Q: What surface of the target does the binder cover?

A: The target is a GrpB family protein from Photobacterium. The site in question is mostly helical, bordered by loops, and mixes aromatic, aliphatic and charged side chains. All structures and binding effects here are computed estimates that would need checking by experiment.

Q: The target sequence is: MSEKGKRIIEVVDYDPYWPEQFQVEAKNIKQQIKPLSIKLYHIGSTSVPGLAAKPTIDILAEVSDMNSFVQVAHKLAAADYVAKGENGISGRRYFEKGGVRHICHLHVFERGNSHIYRHLCFRDYLIAHPDIASEYGLLKKRNAKSCNNNIDAYCQDKNDFVKNIESLAIKWGMKVNV

The starting binder, a 63-residue minibinder, is: QESPSEAYRRREREIYEMVREELERNGPMGPSAAIRLLGRVLAENPDDDETAEIFFAALAALA

The predicted pose of the binder on its target:
């Protein structure tokens, strides 16, 4: 059963404390998996100054050997990280902390995995283009507000019912006439 | 039907194709064009940071 009216999608203005939250979590992660050496990066929307985001700290861990990490991954439970496997991205080990609050997400990749580059490019591109980051933040806030009102309210809120019909009609027309 | 990994790779290919086509058609993208294209990319998945990450990775790689 859906949690109609109790669904919370929270996008907040940038919190300058997010980098410190990352450092606290990074220190805890390193402590739990000692003596395994890892490189940790603050990634995702909370790593971009000025970008509105869900207040979930995303952390990328680069390991030299995934098999060695897997041997010790269970130790992260002491820092309240719950293993989620690959969760859609081959070669990732994904962890969540905070339950329904989603306080922190940990993404573990072996050195050389292209997703390391993808996460860092996302961060670095938006840092370099604050106007794009601002527009992306506004888009996220608008979508979160609409989802908290439910799907029907979202459609009515911006004449989106009409826009949805137009989008479907264009999609149909492209398949039939193009 | 489709596994989570297969869905991710299909979406990745679709986004790369969209970015490539836009660059070929219109040349380098300024901020306004990038946001307009991102809006199209997110139309099916508006709250999906993962999709946005693929988009910006594609833009960085192909630009």
């Amino acid at each position: 059963m859906s949690e109609k009216g109790k669904r919370i999608i929270e996008v907040v203005d940038y919190d300058p404390y997010w980098p410190e939250q990352f450092q606290v979590e990074a220190k805890n992660i390193k402590q739990q998996i000692k003596p395994l050496s890892i490189k940790l990066y603050h990634i995702g929307s909370t790593s971009v100054p000025g970008l509105a985001a869900k207040p979930t700290i995303d952390i990328l861990a680069e390991v030299s050997d995934m098999n060695s990490f897997v041997q010790v991954a269970h130790k992260l439970a002491a820092a309240d990280y719950v293993a989620k496997g690959e969760n859609g991205i081959s070669g990732r080990r994904y962890f969540e902390k905070g339950g329904v609050r989603h306080i922190c997400h940990l993404h573990v990749f072996e050195r050389g995995n292209s997703h390391i580059y993808r996460h860092l490019c996302f961060r670095d591109y938006l840092i370099a283009h604050p106007d794009i980051a601002s527009e992306y933040g506004l888009l996220k806030k608008r979508n979160a507000k609409s989802c908290n009102n439910n799907i029907d309210a979202y459609c009515q809120d911006k004449n989106d019912f009409v826009k949805n019909i137009e989008s479907l009609a264009i999609k149909w027309g492209m398949k039939v006439n193009v | 039907q489709e596994s989570p990994s297969e869905a991710y790779r299909r979406r990745e290919r679709e986004i790369y194709e969209m970015v490539r086509e836009e660059l070929e058609r219109n040349g380098p993208m300024g901020p306004s064009a990038a946001i307009r294209l991102l809006g199209r990319v997110l139309a099916e998945n508006p709250d999906d940071d993962e999709t946005a990450e693929i988009f910006f990775a594609a833009l960085a790689a192909l630009a």

For the first trial, is the E44D variant predicted to bind the target more weakly than this starting design, or more strongly?

A: Probably neither. The change shortens an acidic side chain in the binder's second helix and keeps its charge. Neither version has a reliable placement on the target, so the starting design remains the current lead.

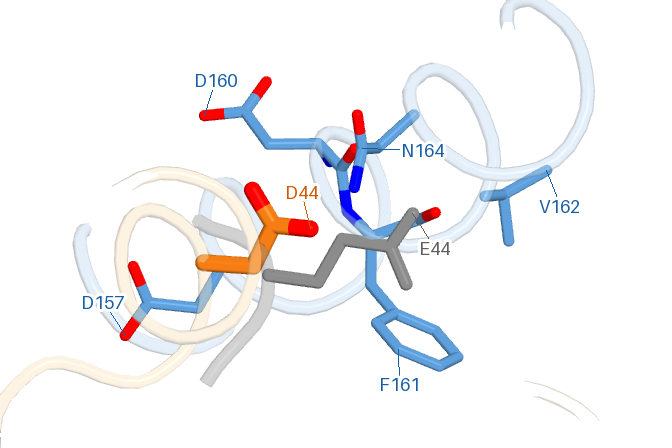
E44D near target Asp157, Asp160 and Phe161, with the old binder laid onto the new pose, the old side chain gray, the new one orange and target residues blue. Throughout, dashed lines are the polar contacts of just the one model drawn; only those that persist from model to model count as bonds in the text.

Q: How would predicted binding shift if the binder took on D47E?

A: It would probably not shift. Lengthening this acidic loop residue still leaves the binder without a convincing position on the target, and the change is set aside.

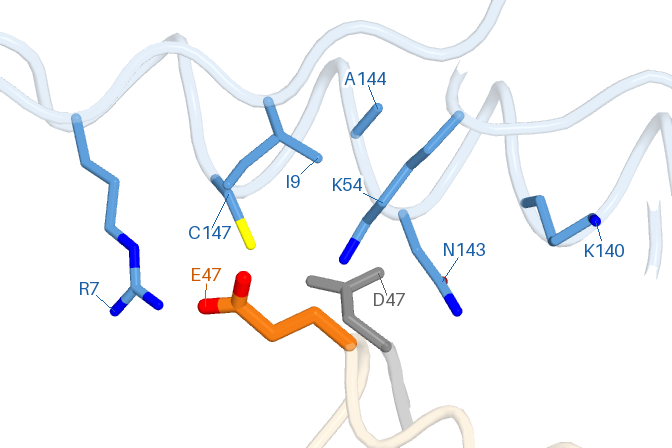
D47E with target Arg7, Ile9, Lys54 and Lys140.

Q: Does I35M strengthen or weaken the modelled complex?

A: It is predicted to strengthen it. The binder now has a credible placement, with Met35 in its second helix resting against target Glu135 and Tyr136. Methionine is longer and more flexible than isoleucine, which branches close to the backbone, so it may adapt better to that surface. This becomes the current lead.

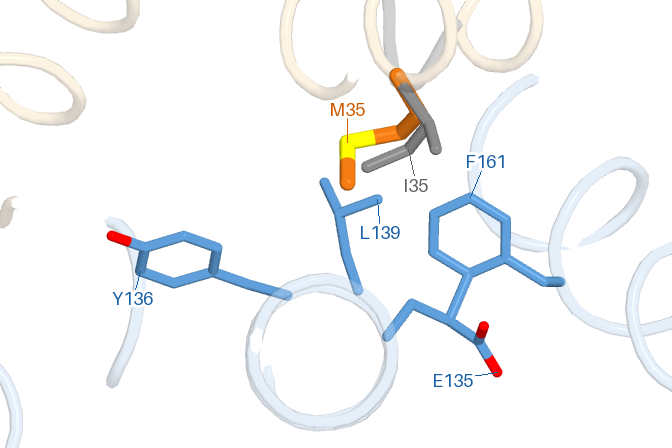
I35M with target Glu135, Tyr136 and Leu139, the old binder laid onto the new pose.

Q: Is the Y8F/G39E variant expected to bind more tightly or more loosely than the current lead?

A: More tightly, by prediction. In the binder's first helix, Tyr8 lies against target Ile89 and His115 and hydrogen-bonds to Arg118. Phe8 lacks the hydroxyl for that bond but packs against all of these residues. In the second helix, Gly39 has no lasting contact, whereas Glu39 leans on target Leu139 and forms a salt bridge with Arg142.

Elsewhere, binder Pro4 meets target Gly88, and binder Asp49 pairs with target Lys54. Both changes carry forward, and their separate contributions are unknown.

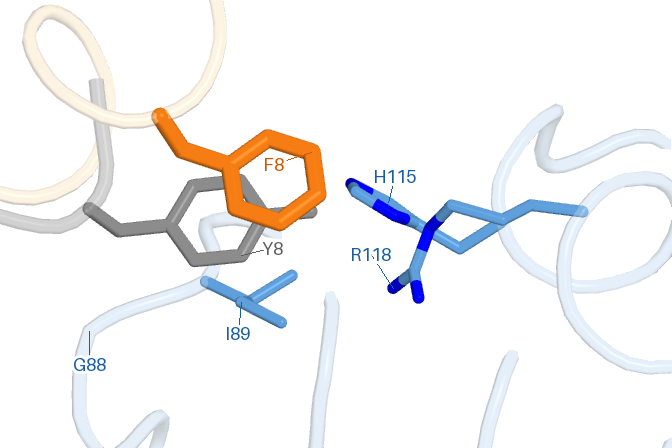
Y8F with target Gly88, Ile89, His115 and Arg118.

Q: Describe how the A34L variant is predicted to bind compared with the current lead.

A: It is expected to bind more tightly. Ala34, in the binder's second helix, makes no consistent contact, but leucine reaches target Ile132. Bringing these nonpolar side chains together plausibly shields both from water. Leu34 is kept.

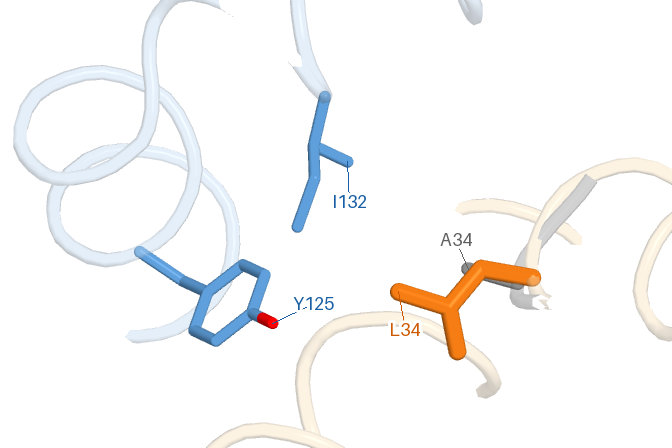
A34L with target Tyr125 and Ile132.

Q: Is the A57T variant predicted to bind more weakly than the current lead, or more strongly?

A: More strongly, most likely. Ala57, in the binder's third helix, touches target Arg118. Threonine instead packs against Tyr117 and Cys121 and hydrogen-bonds to the backbone of Arg118. Having both a methyl and a hydroxyl may suit this partly polar spot. The binder also repositions, and its Asp47 leaves target Ile9, so the gain may not be purely local. Thr57 joins the current lead.

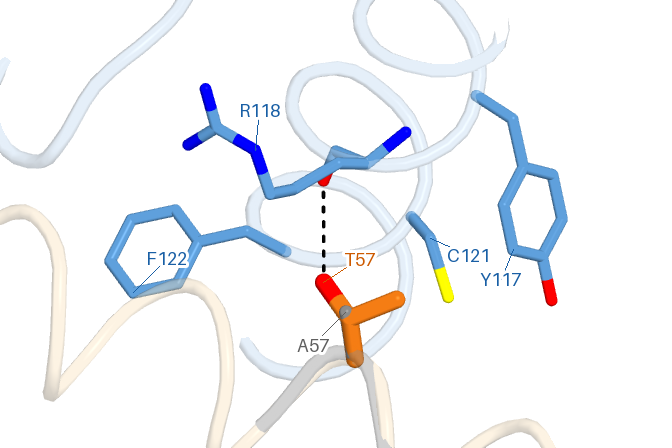
A57T with target Tyr117, Arg118, Cys121 and Phe122, the old binder laid onto the new pose.

Q: How would computed binding shift with M29P?

A: It would likely weaken. Position 29 is in the loop between the binder's first and second helices, and neither residue holds a contact with the target. The binder moves, bringing its Asp47 back to target Ile9 and its Glu50 into a salt bridge with target Arg92. Those added contacts don't explain the decline. The current lead keeps Met29.

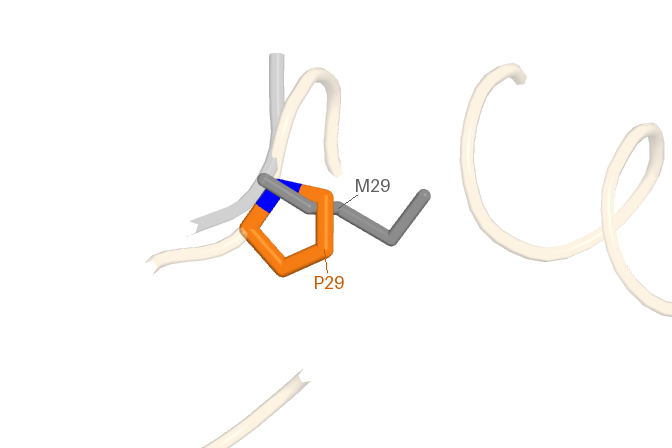
M29P, with no target residue close enough to be drawn.

Q: Does L23I/M29P/A60V strengthen or weaken the modelled complex?

A: It strengthens it in the prediction. Binder position 23, in the first helix, and position 29 stay clear of the target. In the third helix, Ala60 touches target Tyr125, while the larger valine also reaches Cys121.

The binder shifts again. Its Leu42 meets target Leu139, and its Asp49 hydrogen-bonds to target Ser45 and Tyr136. Meanwhile binder Pro31 draws back from target Asp131 and Glu135, and binder Met35 leaves target Tyr136. Fuller packing by Val60 is a plausible contributor, but no trial isolates it. All three changes carry forward, including the proline that fares worse alone.

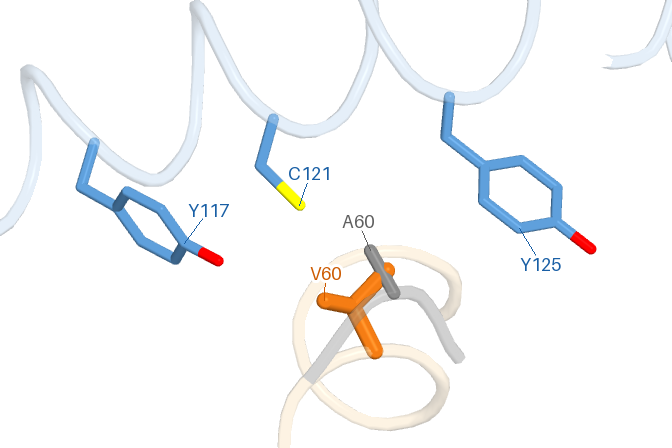
A60V with target Tyr117, Cys121 and Tyr125.

Q: Is F8Y/L34A/T57A expected to bind more tightly or more loosely than the current lead?

A: Far more loosely, by prediction. These reversions touch every binder helix. In the current lead, Phe8 lies on target Ile89, His115 and Arg118, Leu34 on Ile132, and Thr57 on Tyr117. The variant has no dependable placement. That fits the earlier gains from Leu34 and Thr57, though the loss can't be assigned to any single reversion. It is dropped.

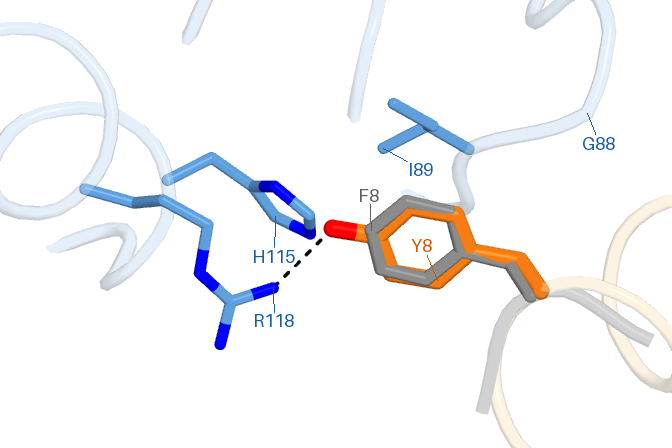
F8Y with target Gly88, Ile89, His115 and Arg118.

Q: Describe how P31V/A52W is predicted to bind compared with the current lead.

A: It is expected to bind much more weakly. Pro31, in the binder's second helix, only grazes target Asp131 and Ile132, while Ala52, in the third, sits against Tyr136. The variant no longer settles on the target. Tryptophan may be too bulky for alanine's space, or replacing proline may alter the helix. Neither change is kept.

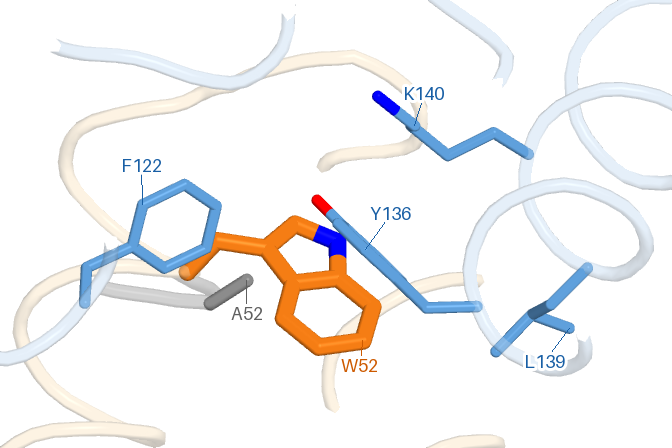
A52W with target Phe122, Tyr136, Leu139 and Lys140, the variant laid onto the earlier design's pose.

Q: Is L34M/L42F predicted to bind more weakly than the current lead, or more strongly?

A: Probably neither; the two are roughly equal. In the binder's second helix, Met34 covers target Ile132 as leucine does, and Phe42 adds Tyr136 to leucine's contact with Leu139. Binder Met35 and Phe56 also reach target Tyr136, and binder Asp49 bonds to the backbone of target Ser45, but binder Leu59 loses target Tyr125. These nonpolar swaps seem tolerated together, yet extra contacts bring no clear gain. The current lead stands.

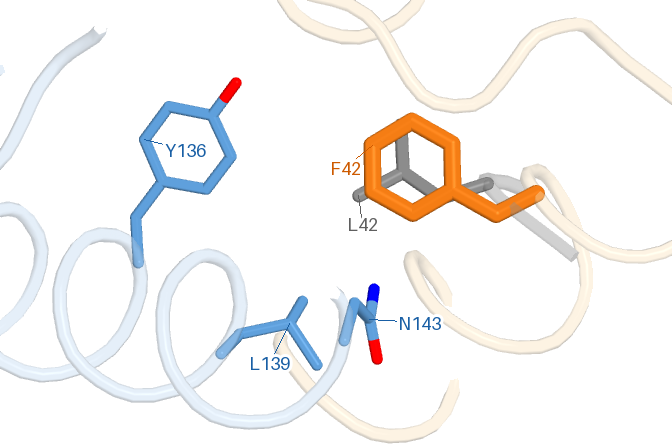
L42F with target Tyr136, Leu139 and Asn143.

Q: How would predicted binding shift with E39Q/F56H?

A: It would likely weaken sharply. Glutamine removes the charge that lets binder Glu39 form a salt bridge with target Arg142. Histidine puts a smaller, more polar ring where Phe56, in the third helix, nestles among target Phe122, Tyr125, Leu126 and Ile132. Either could account for the binder losing its defined placement, and both are discarded.

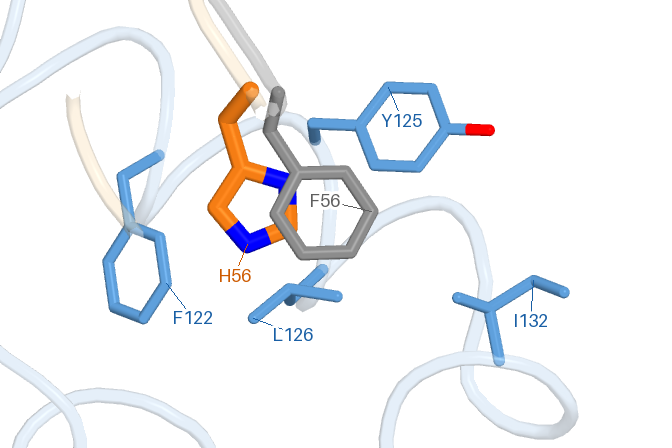
F56H with target Phe122, Tyr125, Leu126 and Ile132, the variant laid onto the earlier design's pose.

Q: Does M35I/V60A strengthen or weaken the modelled complex?

A: It is predicted to weaken it greatly. Binder Ile35 still touches target Glu135, as methionine does. Ala60 only brushes Cys121, whereas valine packs against Cys121 and Tyr125. Thinner packing there is the visible difference, but methionine's earlier advantage over isoleucine suggests both reversions may matter. Neither carries forward.

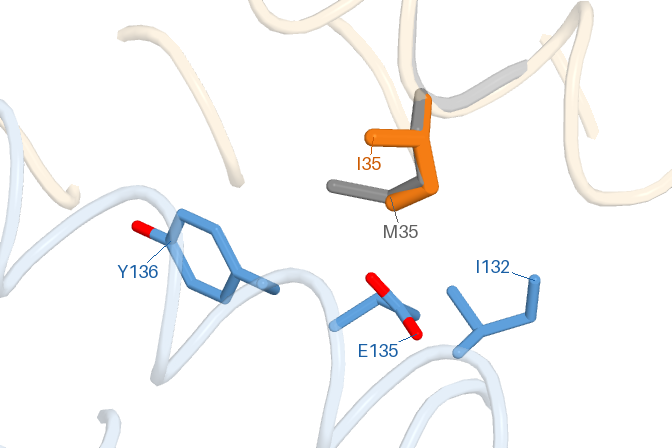
M35I with target Ile132, Glu135 and Tyr136, the old binder laid onto the new pose.

Q: Is S5N/F8Q/V60I expected to bind more tightly or more loosely than the current lead?

A: Much more loosely, in the prediction. Ser5, in the binder's first helix, only skims target Gly88 and Ser90. Gln8 removes the ring lying on target Ile89, His115 and Arg118, and Ile60 adds bulk where valine meets Cys121 and Tyr125. No reliable placement remains. Losing the ring is a reasonable suspect, but the other changes could contribute. The variant is dropped.

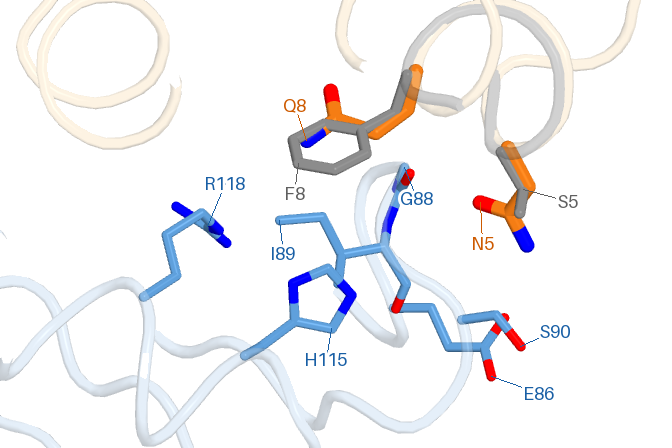
F8Q and S5N with target Gly88, Ile89, Ser90, His115 and Arg118, the variant laid onto the earlier design's pose.

Q: Describe how M35Y is predicted to bind compared with the current lead.

A: It is expected to bind far more weakly. Binder Tyr35 keeps the contact with target Glu135, adds Leu139 and hydrogen-bonds to Arg142, so the contacts alone don't explain the loss. Since isoleucine also fares worse here, the position may need a slim, flexible side chain. Met35 stays.

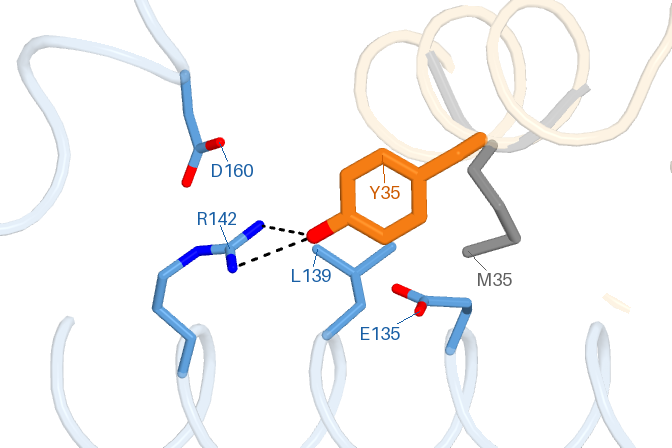
M35Y with target Glu135, Leu139 and Arg142, the old binder laid onto the new pose.

Q: Which design is best overall?

A: The one from the eighth trial, carrying Y8F/L23I/M29P/A34L/I35M/G39E/A57T/A60V. It has a well-defined modelled interface and is predicted to bind far better than the start. Its sequence is: QESPSEAFRRREREIYEMVREEIERNGPPGPSALMRLLERVLAENPDDDETAEIFFTALVALA

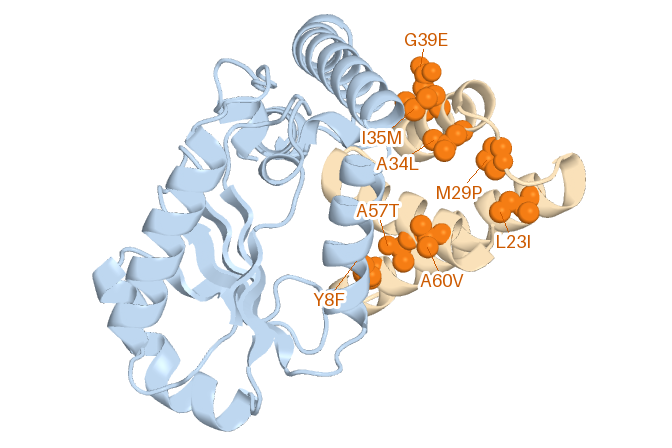
The whole final complex, with the target pale blue, the binder pale orange and side chains that differ from the start as orange spheres.

Q: What does this target want from a binder?

A: The predictions favor a largely nonpolar face. Single changes support flexible Met35 against target Glu135, aliphatic Leu34 against Ile132, and small Thr57 beside Tyr117.

Other preferences rest on combined changes or modelled contacts. Binder Phe56 supplies a nonpolar ring among target Phe122, Tyr125, Leu126 and Ile132, and Phe8 another against Ile89, His115 and Arg118. Binder Val60 and Leu59 cover target Tyr125, Leu38 and little Ala52 meet Tyr136, and Leu42 meets Leu139.

Acidic binder residues complement the target's basic ones. Glu39 pairs with Arg142, Asp49 with Lys140, and Glu53 with Arg118. Asp49 also hydrogen-bonds to target Ser45 and Tyr136, and Glu53 to His119.

The predictions disfavor isoleucine or tyrosine at binder position 35. Less certainly, they warn against polar replacements for Phe8 and Phe56, neutralizing Glu39, bulk at position 52, and trimming positions 34, 57 or 60 to alanine. Added contacts alone do not ensure stronger predicted binding.